# Tuning a minibinder against a Verrucomicrobiota metallopeptidase family protein

The target, a metallopeptidase family protein from Verrucomicrobiota: MNFKQMVSRAEQISQKTLEELPPEVRSAVAEVPIFFEAVPSDRDVEDGIDPETLGLFDPGPEAAPMTCIRLWLENIRCEAEEAGTTFDEEVRVTLLHEIGHLLGWDEDEVEDRGLA

The starting binder: MANWFSVYVLENAVDEEGRIIRALMSRKTEDGTDWALYVEEDGELEYELITEEEAEEIKDRYLN

Computed backbone of the complex, before any changes:
Amino acid sequence: MNFKQMVSRAEQISQKTLEELPPEVRSAVAEVPIFFEAVPSDRDVEDGIDPETLGLFDPGPEAAPMTCIRLWLENIRCEAEEAGTTFDEEVRVTLLHEIGHLLGWDEDEVEDRGLA
Amino acid sequence: MANWFSVYVLENAVDEEGRIIRALMSRKTEDGTDWALYVEEDGELEYELITEEEAEEIKDRYLN
């Protein structure tokens, strides 16, 4: 599966995942863009992002915040393969984890809700 | 209600007016698919709607 195919698949899964959210959560993330990339860039790594990171909630800079979610699809594909799960399932789990962070849930709350 | 998804993230692309183009975005709505450039101007981020033809030209440039 090439990167263009991964993007198309991830968009479909992300759309379905968003539609399954409780209404209050769906509304809270309604204006949040979702970015699909292959792996963290050299610049991302220099900024402290682990090169194997699957996803990130990015609140943006304080002066001009634009909250977004980033998903690294090659890392997600590798994780699914290693875990014996599907690409679709791993995209879904990763997206839900980042939504939890966006909503201000700490790691304990994310884990308590089964999103860690 | 529909979220914007990136089609292709651009590294430091700049238009003729000096605006930074961050990504080509798509959004599926009831009426079809919207396309936009995710653009930074004066520290603000916004969606600049474009046509499907324009979106295809960008995809051909960067994904081929």

All structures and binding effects here were computed, not measured.

## 1. N3→F and S6→F

Binder N3 touched target L18 and hydrogen-bonded to R26 and the V29 and V32 backbone. Binder S6 paired with target I34, touched F35 and hydrogen-bonded to the F36 backbone.

The mutant's complex was predicted to be much looser than the starting one. The new F3 only grazed the target, while F6 took over the patch that binder F5 had covered. The strand apparently slipped out of register to accommodate the ring. The starting binder remained the working design.

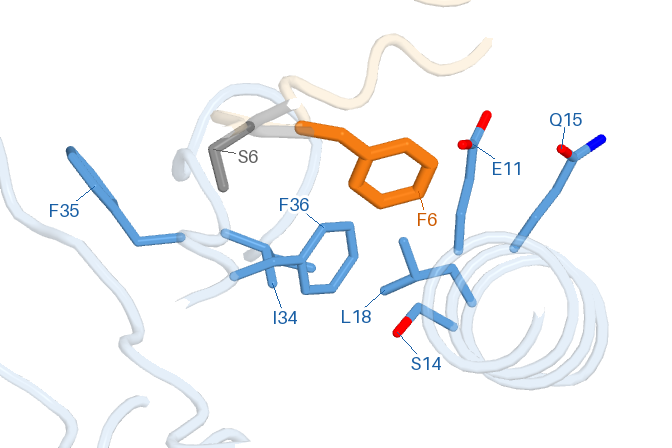
S6→F beside target I34, F35 and F36, with the old side chain gray, the new one orange and target residues blue. Throughout, dashed lines are the polar contacts of just the one model drawn; the text follows the consensus of the predictions, so the two can differ.

## 2. M1→D and L63→M

Binder M1 touched target A30 and bonded to R26 through its backbone. L63 had no lasting contact.

Predicted affinity improved, and this became the working design. D1 only brushed target R26, but M63 settled against target K4. Flexible methionine may suit lysine's long hydrocarbon stem, though either substitution could have been responsible.

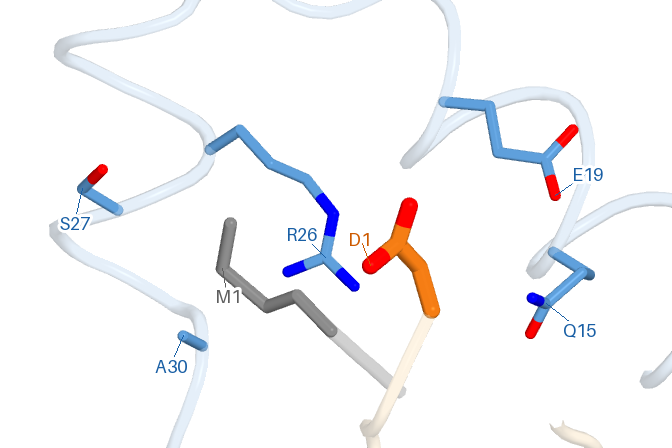
M1→D near target R26 and A30.

## 3. F5→Y and K28→M

Binder F5 lay against target E11, S14, Q15, L18, I34 and F36. K28 by now only skimmed target E11 and Q15.

The pair was likely a wash, and was not kept. Y5 lost target L18 but hydrogen-bonded to Q15, while M28 stayed marginal. This partly polar patch seemed to tolerate a hydroxyl on the ring.

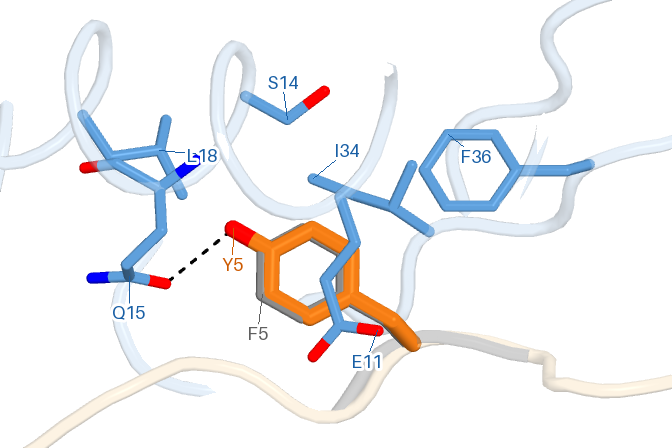
F5→Y among target Q15, L18, I34 and F36.

## 4. F5→D and V7→L

Binder F5 covered the patch between the target's helix and strand, while binder V7 hardly reached the target.

According to the prediction, the mutant was far worse at holding the target, and it could not be placed reliably. A short, charged aspartate was probably a poor substitute for a ring beside target I34 and F36.

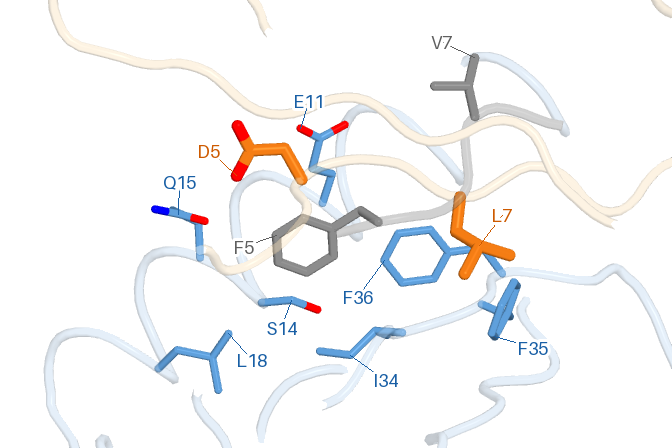
F5→D and V7→L, laid onto the earlier design's pose, near target L18, I34 and F36.

## 5. N3→E and S26→V

Binder N3 hydrogen-bonded to target R26, V29 and V32. S26 only grazed target E11.

The modelled bond with the target was much weaker than in the working design, with no dependable binding position. Glutamate is longer than asparagine and cannot donate hydrogen bonds to backbone carbonyls, which may have mattered.

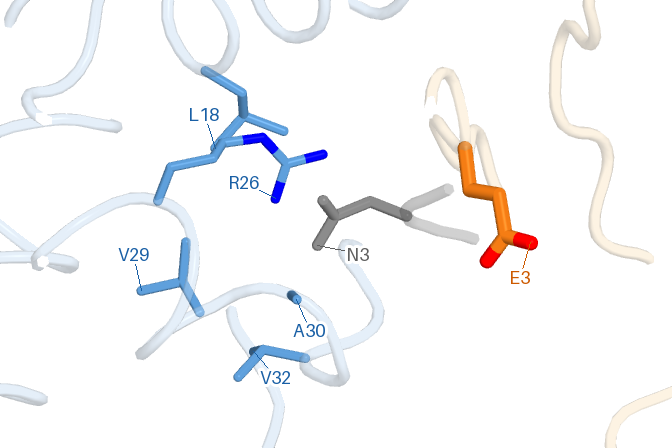
N3→E, laid onto the earlier design's pose, near target R26, V29 and V32.

## 6. N3→Y and S6→W

The small binder residues N3 and S6 both hydrogen-bonded to the target's backbone, S6 along the strand from I34 to F36.

This complex was expected to be far looser, and its arrangement was uncertain. As in mutant 1, a large ring at position 6 may have left the strands no room to pair normally.

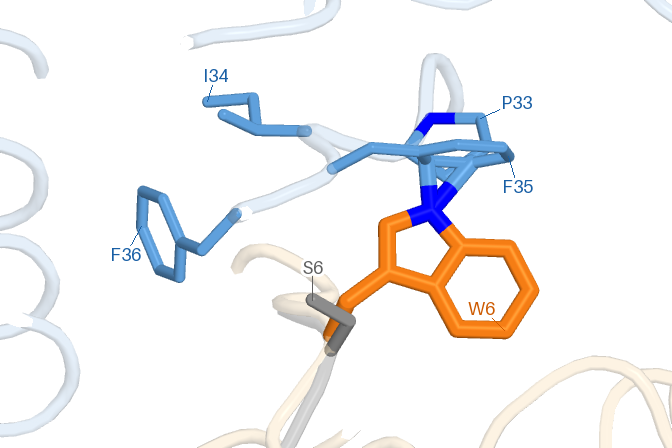
S6→W beside target P33, I34, F35 and F36.

## 7. S6→A and M63→L

Binder S6 hydrogen-bonded to the target's F36 backbone, and M63 rested against target K4.

Predicted affinity was badly compromised. Yet A6 paired with target I34 and F36, and L63 still reached K4. Binder V9 lost target E37, and A23 lost F35. The missing serine hydroxyl may have mattered, but these modest changes hardly explained so large a drop.

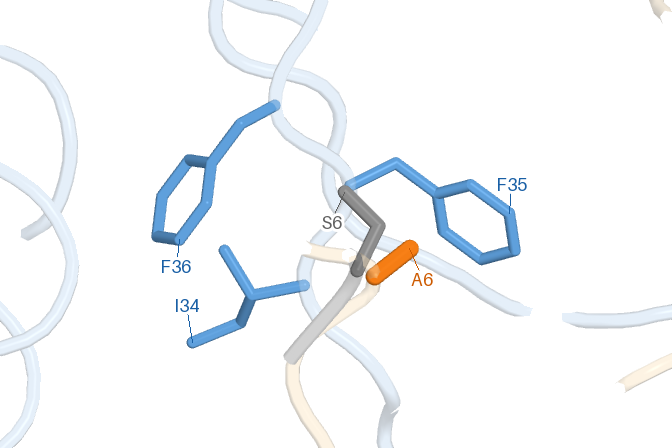
S6→A beside target I34, F35 and F36.

## 8. A2→G, L45→V and E57→A

Binder A2 brushed target R26 and A30, L45 touched M66, and E57 had no regular partner.

The trio was likely an improvement, and became the working design. V45 still met target M66, G2 remained peripheral and A57 stayed off the interface. The contacts offered no explanation for the gain.

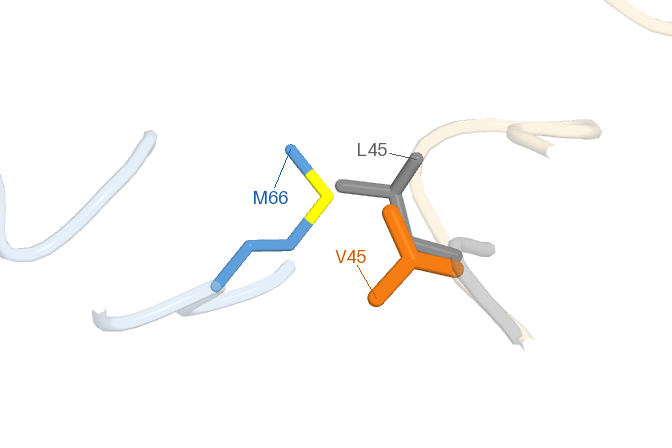
L45→V beside target M66.

## 9. N3→I and S26→R

Binder N3 was hydrogen-bonded into the target's V29–V32 segment, and S26 lay at the fringe of target E11.

The prediction made this mutant worse at holding the target. I3 traded hydrogen bonds for nonpolar contact with target L18, A30 and I34. Binder R26 formed a salt bridge with target E11, as did binder R19 with D58. These gains apparently failed to offset the loss of asparagine.

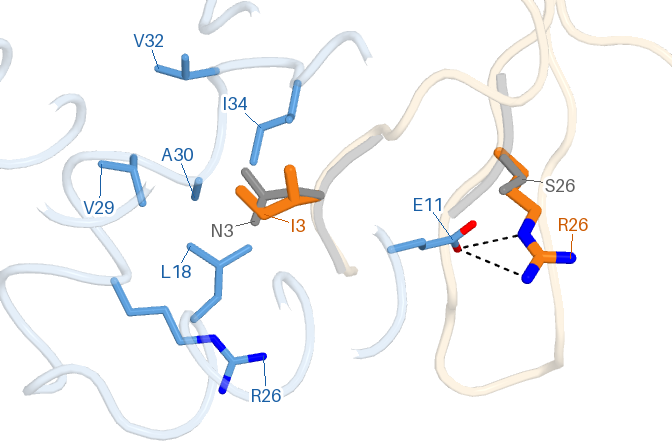
N3→I and S26→R with target E11, L18, A30 and I34.

## 10. M25→N and E40→D

Binder M25 leaned on target F35, and E40 on target M66.

The computed bond was far weaker, and no trustworthy arrangement emerged. Both replacements were short and polar, so they probably covered these greasy target residues poorly.

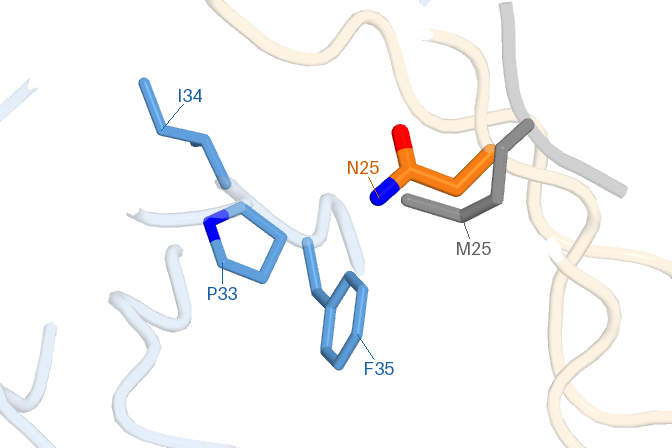
M25→N near target P33, I34 and F35.

## 11. N3→I and E40→L

Binder N3 held its hydrogen bonds to target R26, V29 and V32, while E40 touched M66.

The complex was likely looser than with the working design. The binder moved, with I3 against target L18, V29, A30 and I34, and L40 still on M66. A second decline with N3→I suggested that isoleucine's contacts were a poor exchange for those hydrogen bonds.

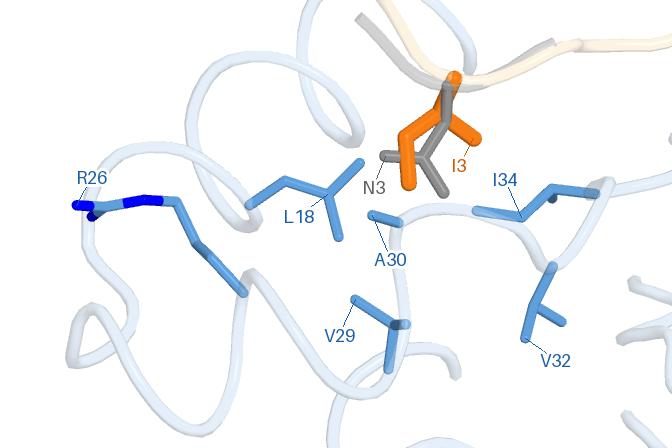
N3→I among target L18, V29, A30 and I34.

## 12. S6→G and Y38→E

Binder S6 and Y38 both touched target F35, with S6 also bonding to the residues on either side.

Modelled affinity was compromised. G6 kept the strand pairing but lost target F35, and binder M63 left K4. E38 still reached F35, but a charged side chain probably suited that ring less well than tyrosine.

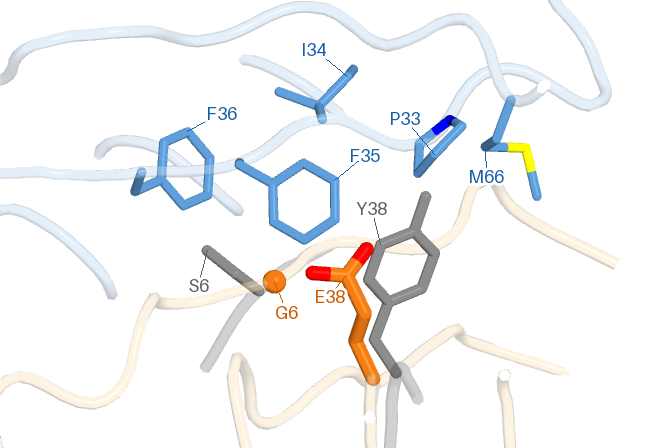
S6→G and Y38→E around target F35.

## 13. L10→F and A13→T

Neither binder L10 nor A13 made lasting contact with the target.

The pair was a predicted improvement and was carried forward. F10 stayed off the interface, but T13 and the backbone of binder V14 hydrogen-bonded to target R43. Binder V9 regained target F35, and R19 formed a salt bridge with D58. Threonine's hydroxyl plausibly helped extend the interface, though it was not tested alone.

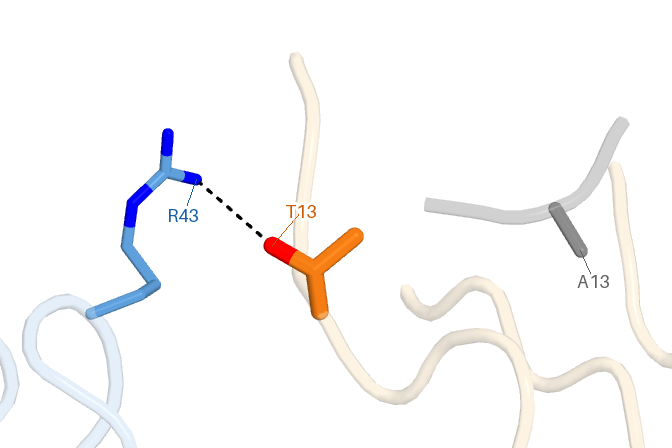
A13→T beside target R43, with the old binder laid onto the new pose.

## 14. R19→Q, A23→F and Y38→E

Binder R19 formed a salt bridge with target D58 and bonded to the M66 backbone. A23 and Y38 touched target F35.

The mutant was predicted to hold the target far less well. Q19 lost contact. F23 and E38 reached target F35, but binder V9 and I21 no longer did. Losing the charge pair and crowding F35 may both have contributed.

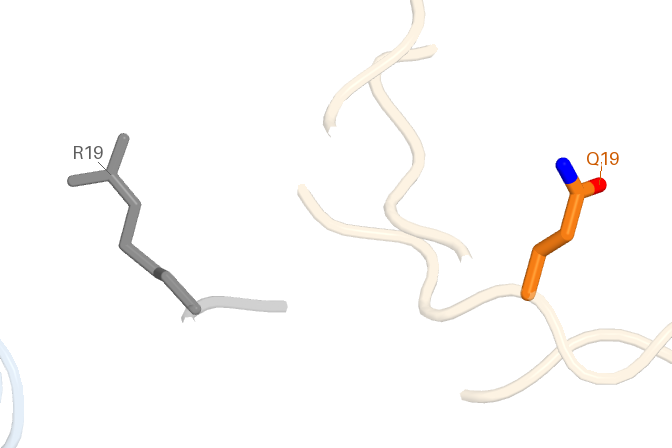
R19→Q, with the old binder laid onto the new pose and no target residue close enough to draw.

## 15. F5→L and R19→Y

Binder F5 spanned the patch from target E11 to F36, and R19 paired with target D58.

The bond with the target was computed to be much weaker. L5 kept most of the patch but lost target S14, while Y19 only brushed D44. The smaller side chain at 5 and the missing positive charge at 19 were both plausible causes.

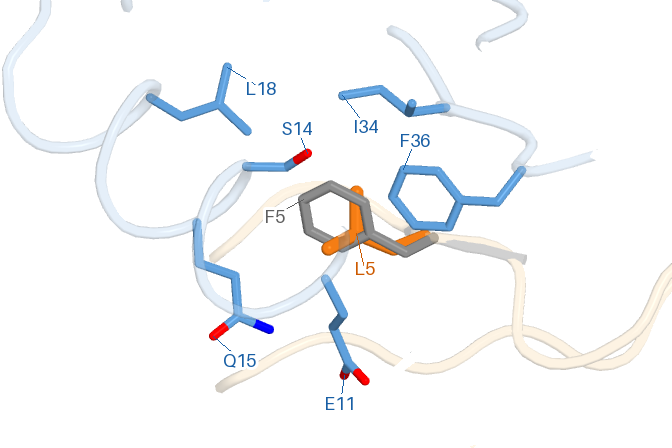
F5→L among target S14, Q15, I34 and F36.

## 16. A23→V and M63→E

Binder A23 sat against target F35, and M63 against target K4.

This complex was likely far looser. E63 gained a salt bridge with target K4, and V23 still touched F35. However, binder V9 lost F35, V14 lost R43, and R19 left D58 to lie near the like-charged target R70. Extra bulk at 23 may have disturbed the fit, as suspected in mutant 14.

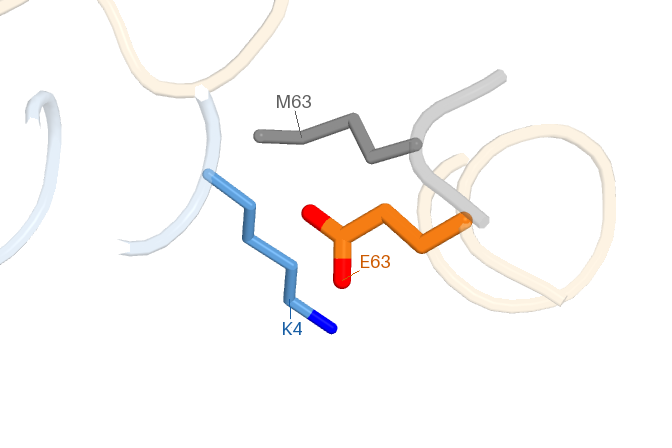
M63→E beside target K4.

## 17. N3→F and N12→Y

Binder N3 retained its hydrogen bonds to target R26, V29 and V32. N12 only skimmed target E37 and R70.

Predicted affinity was essentially unaltered, so the working design stayed. F3 rested against target L18, R26 and A30, while Y12 touched F35, C68 and R70 and hydrogen-bonded to D58. Tyrosine's gains may have balanced a loss at position 3, or the ring at 3 may simply have been tolerated.

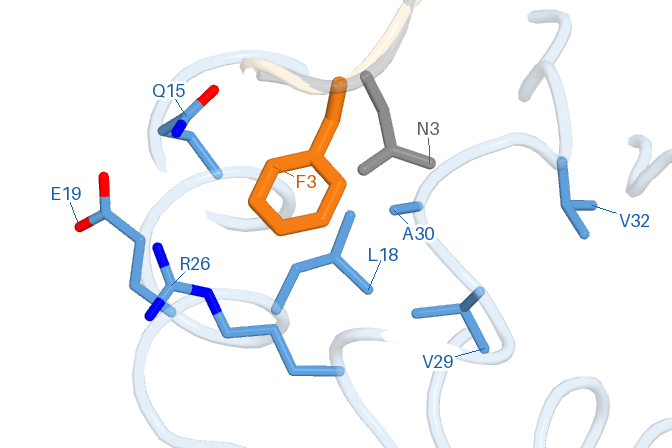
N3→F near target L18, R26 and A30.

## 18. S26→R and K59→I

Binder S26 hardly reached target E11, and K59 had no regular partner.

The pair was likely an improvement, and was kept. Binder R26 lay along target E11 and formed a salt bridge, while I59 only grazed K4. Binder N12 gained target R70, and R19 gained G60. Arginine's reach and charge probably helped, which would point to N3→I as the liability in mutant 9.

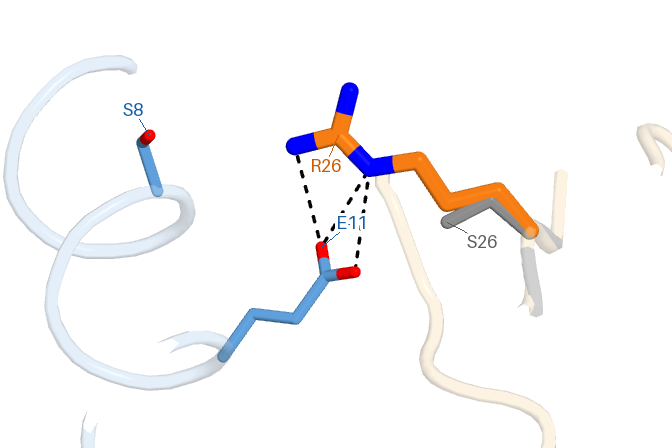
S26→R near target S8 and E11.

## The resulting design

Mutant 18 was the best overall, predicted to bind far better than the start. It carried M1→D, A2→G, L10→F, A13→T, S26→R, L45→V, E57→A, K59→I and L63→M.

Its sequence: DGNWFSVYVFENTVDEEGRIIRALMRRKTEDGTDWALYVEEDGEVEYELITEEEAEAIIDRYMN

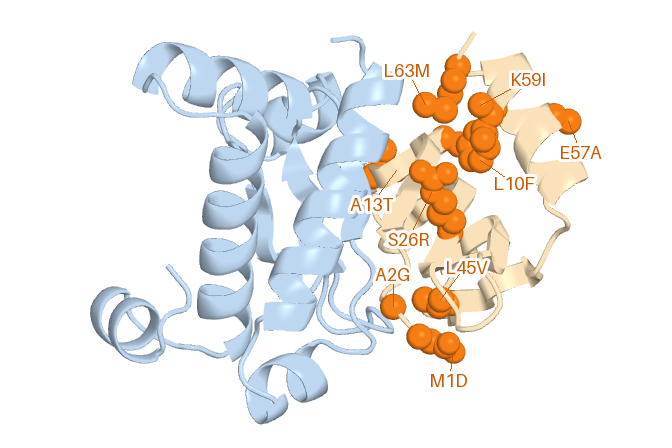
The whole final complex, with the target pale blue, the binder pale orange and side chains that differ from the start as orange spheres.

## What this target wants from a binder

Substitutions always came in groups, so preferences at single positions are inferences. The predictions favor a binder strand paired with target I34–F36, with an aromatic ring at position 5 and serine at 6. Asparagine at 3 suits the target's R26 and nearby backbone, although phenylalanine was tolerated alongside Y12.

Target F35 appears to want nonpolar cover from binder V9, I21, A23, M25 and Y38, with position 23 kept small. Around that core, the predictions favor arginines at binder 19 and 26 for target D58 and E11, threonine at 13 near target R43, and methionine at 63 against target K4.

They disfavor bulk at binder 6 or 23, loss of the ring at 5 or the charge at 19, and polar replacements at 25 or 38. A new salt bridge is not expected to rescue a design that gives up its established contacts.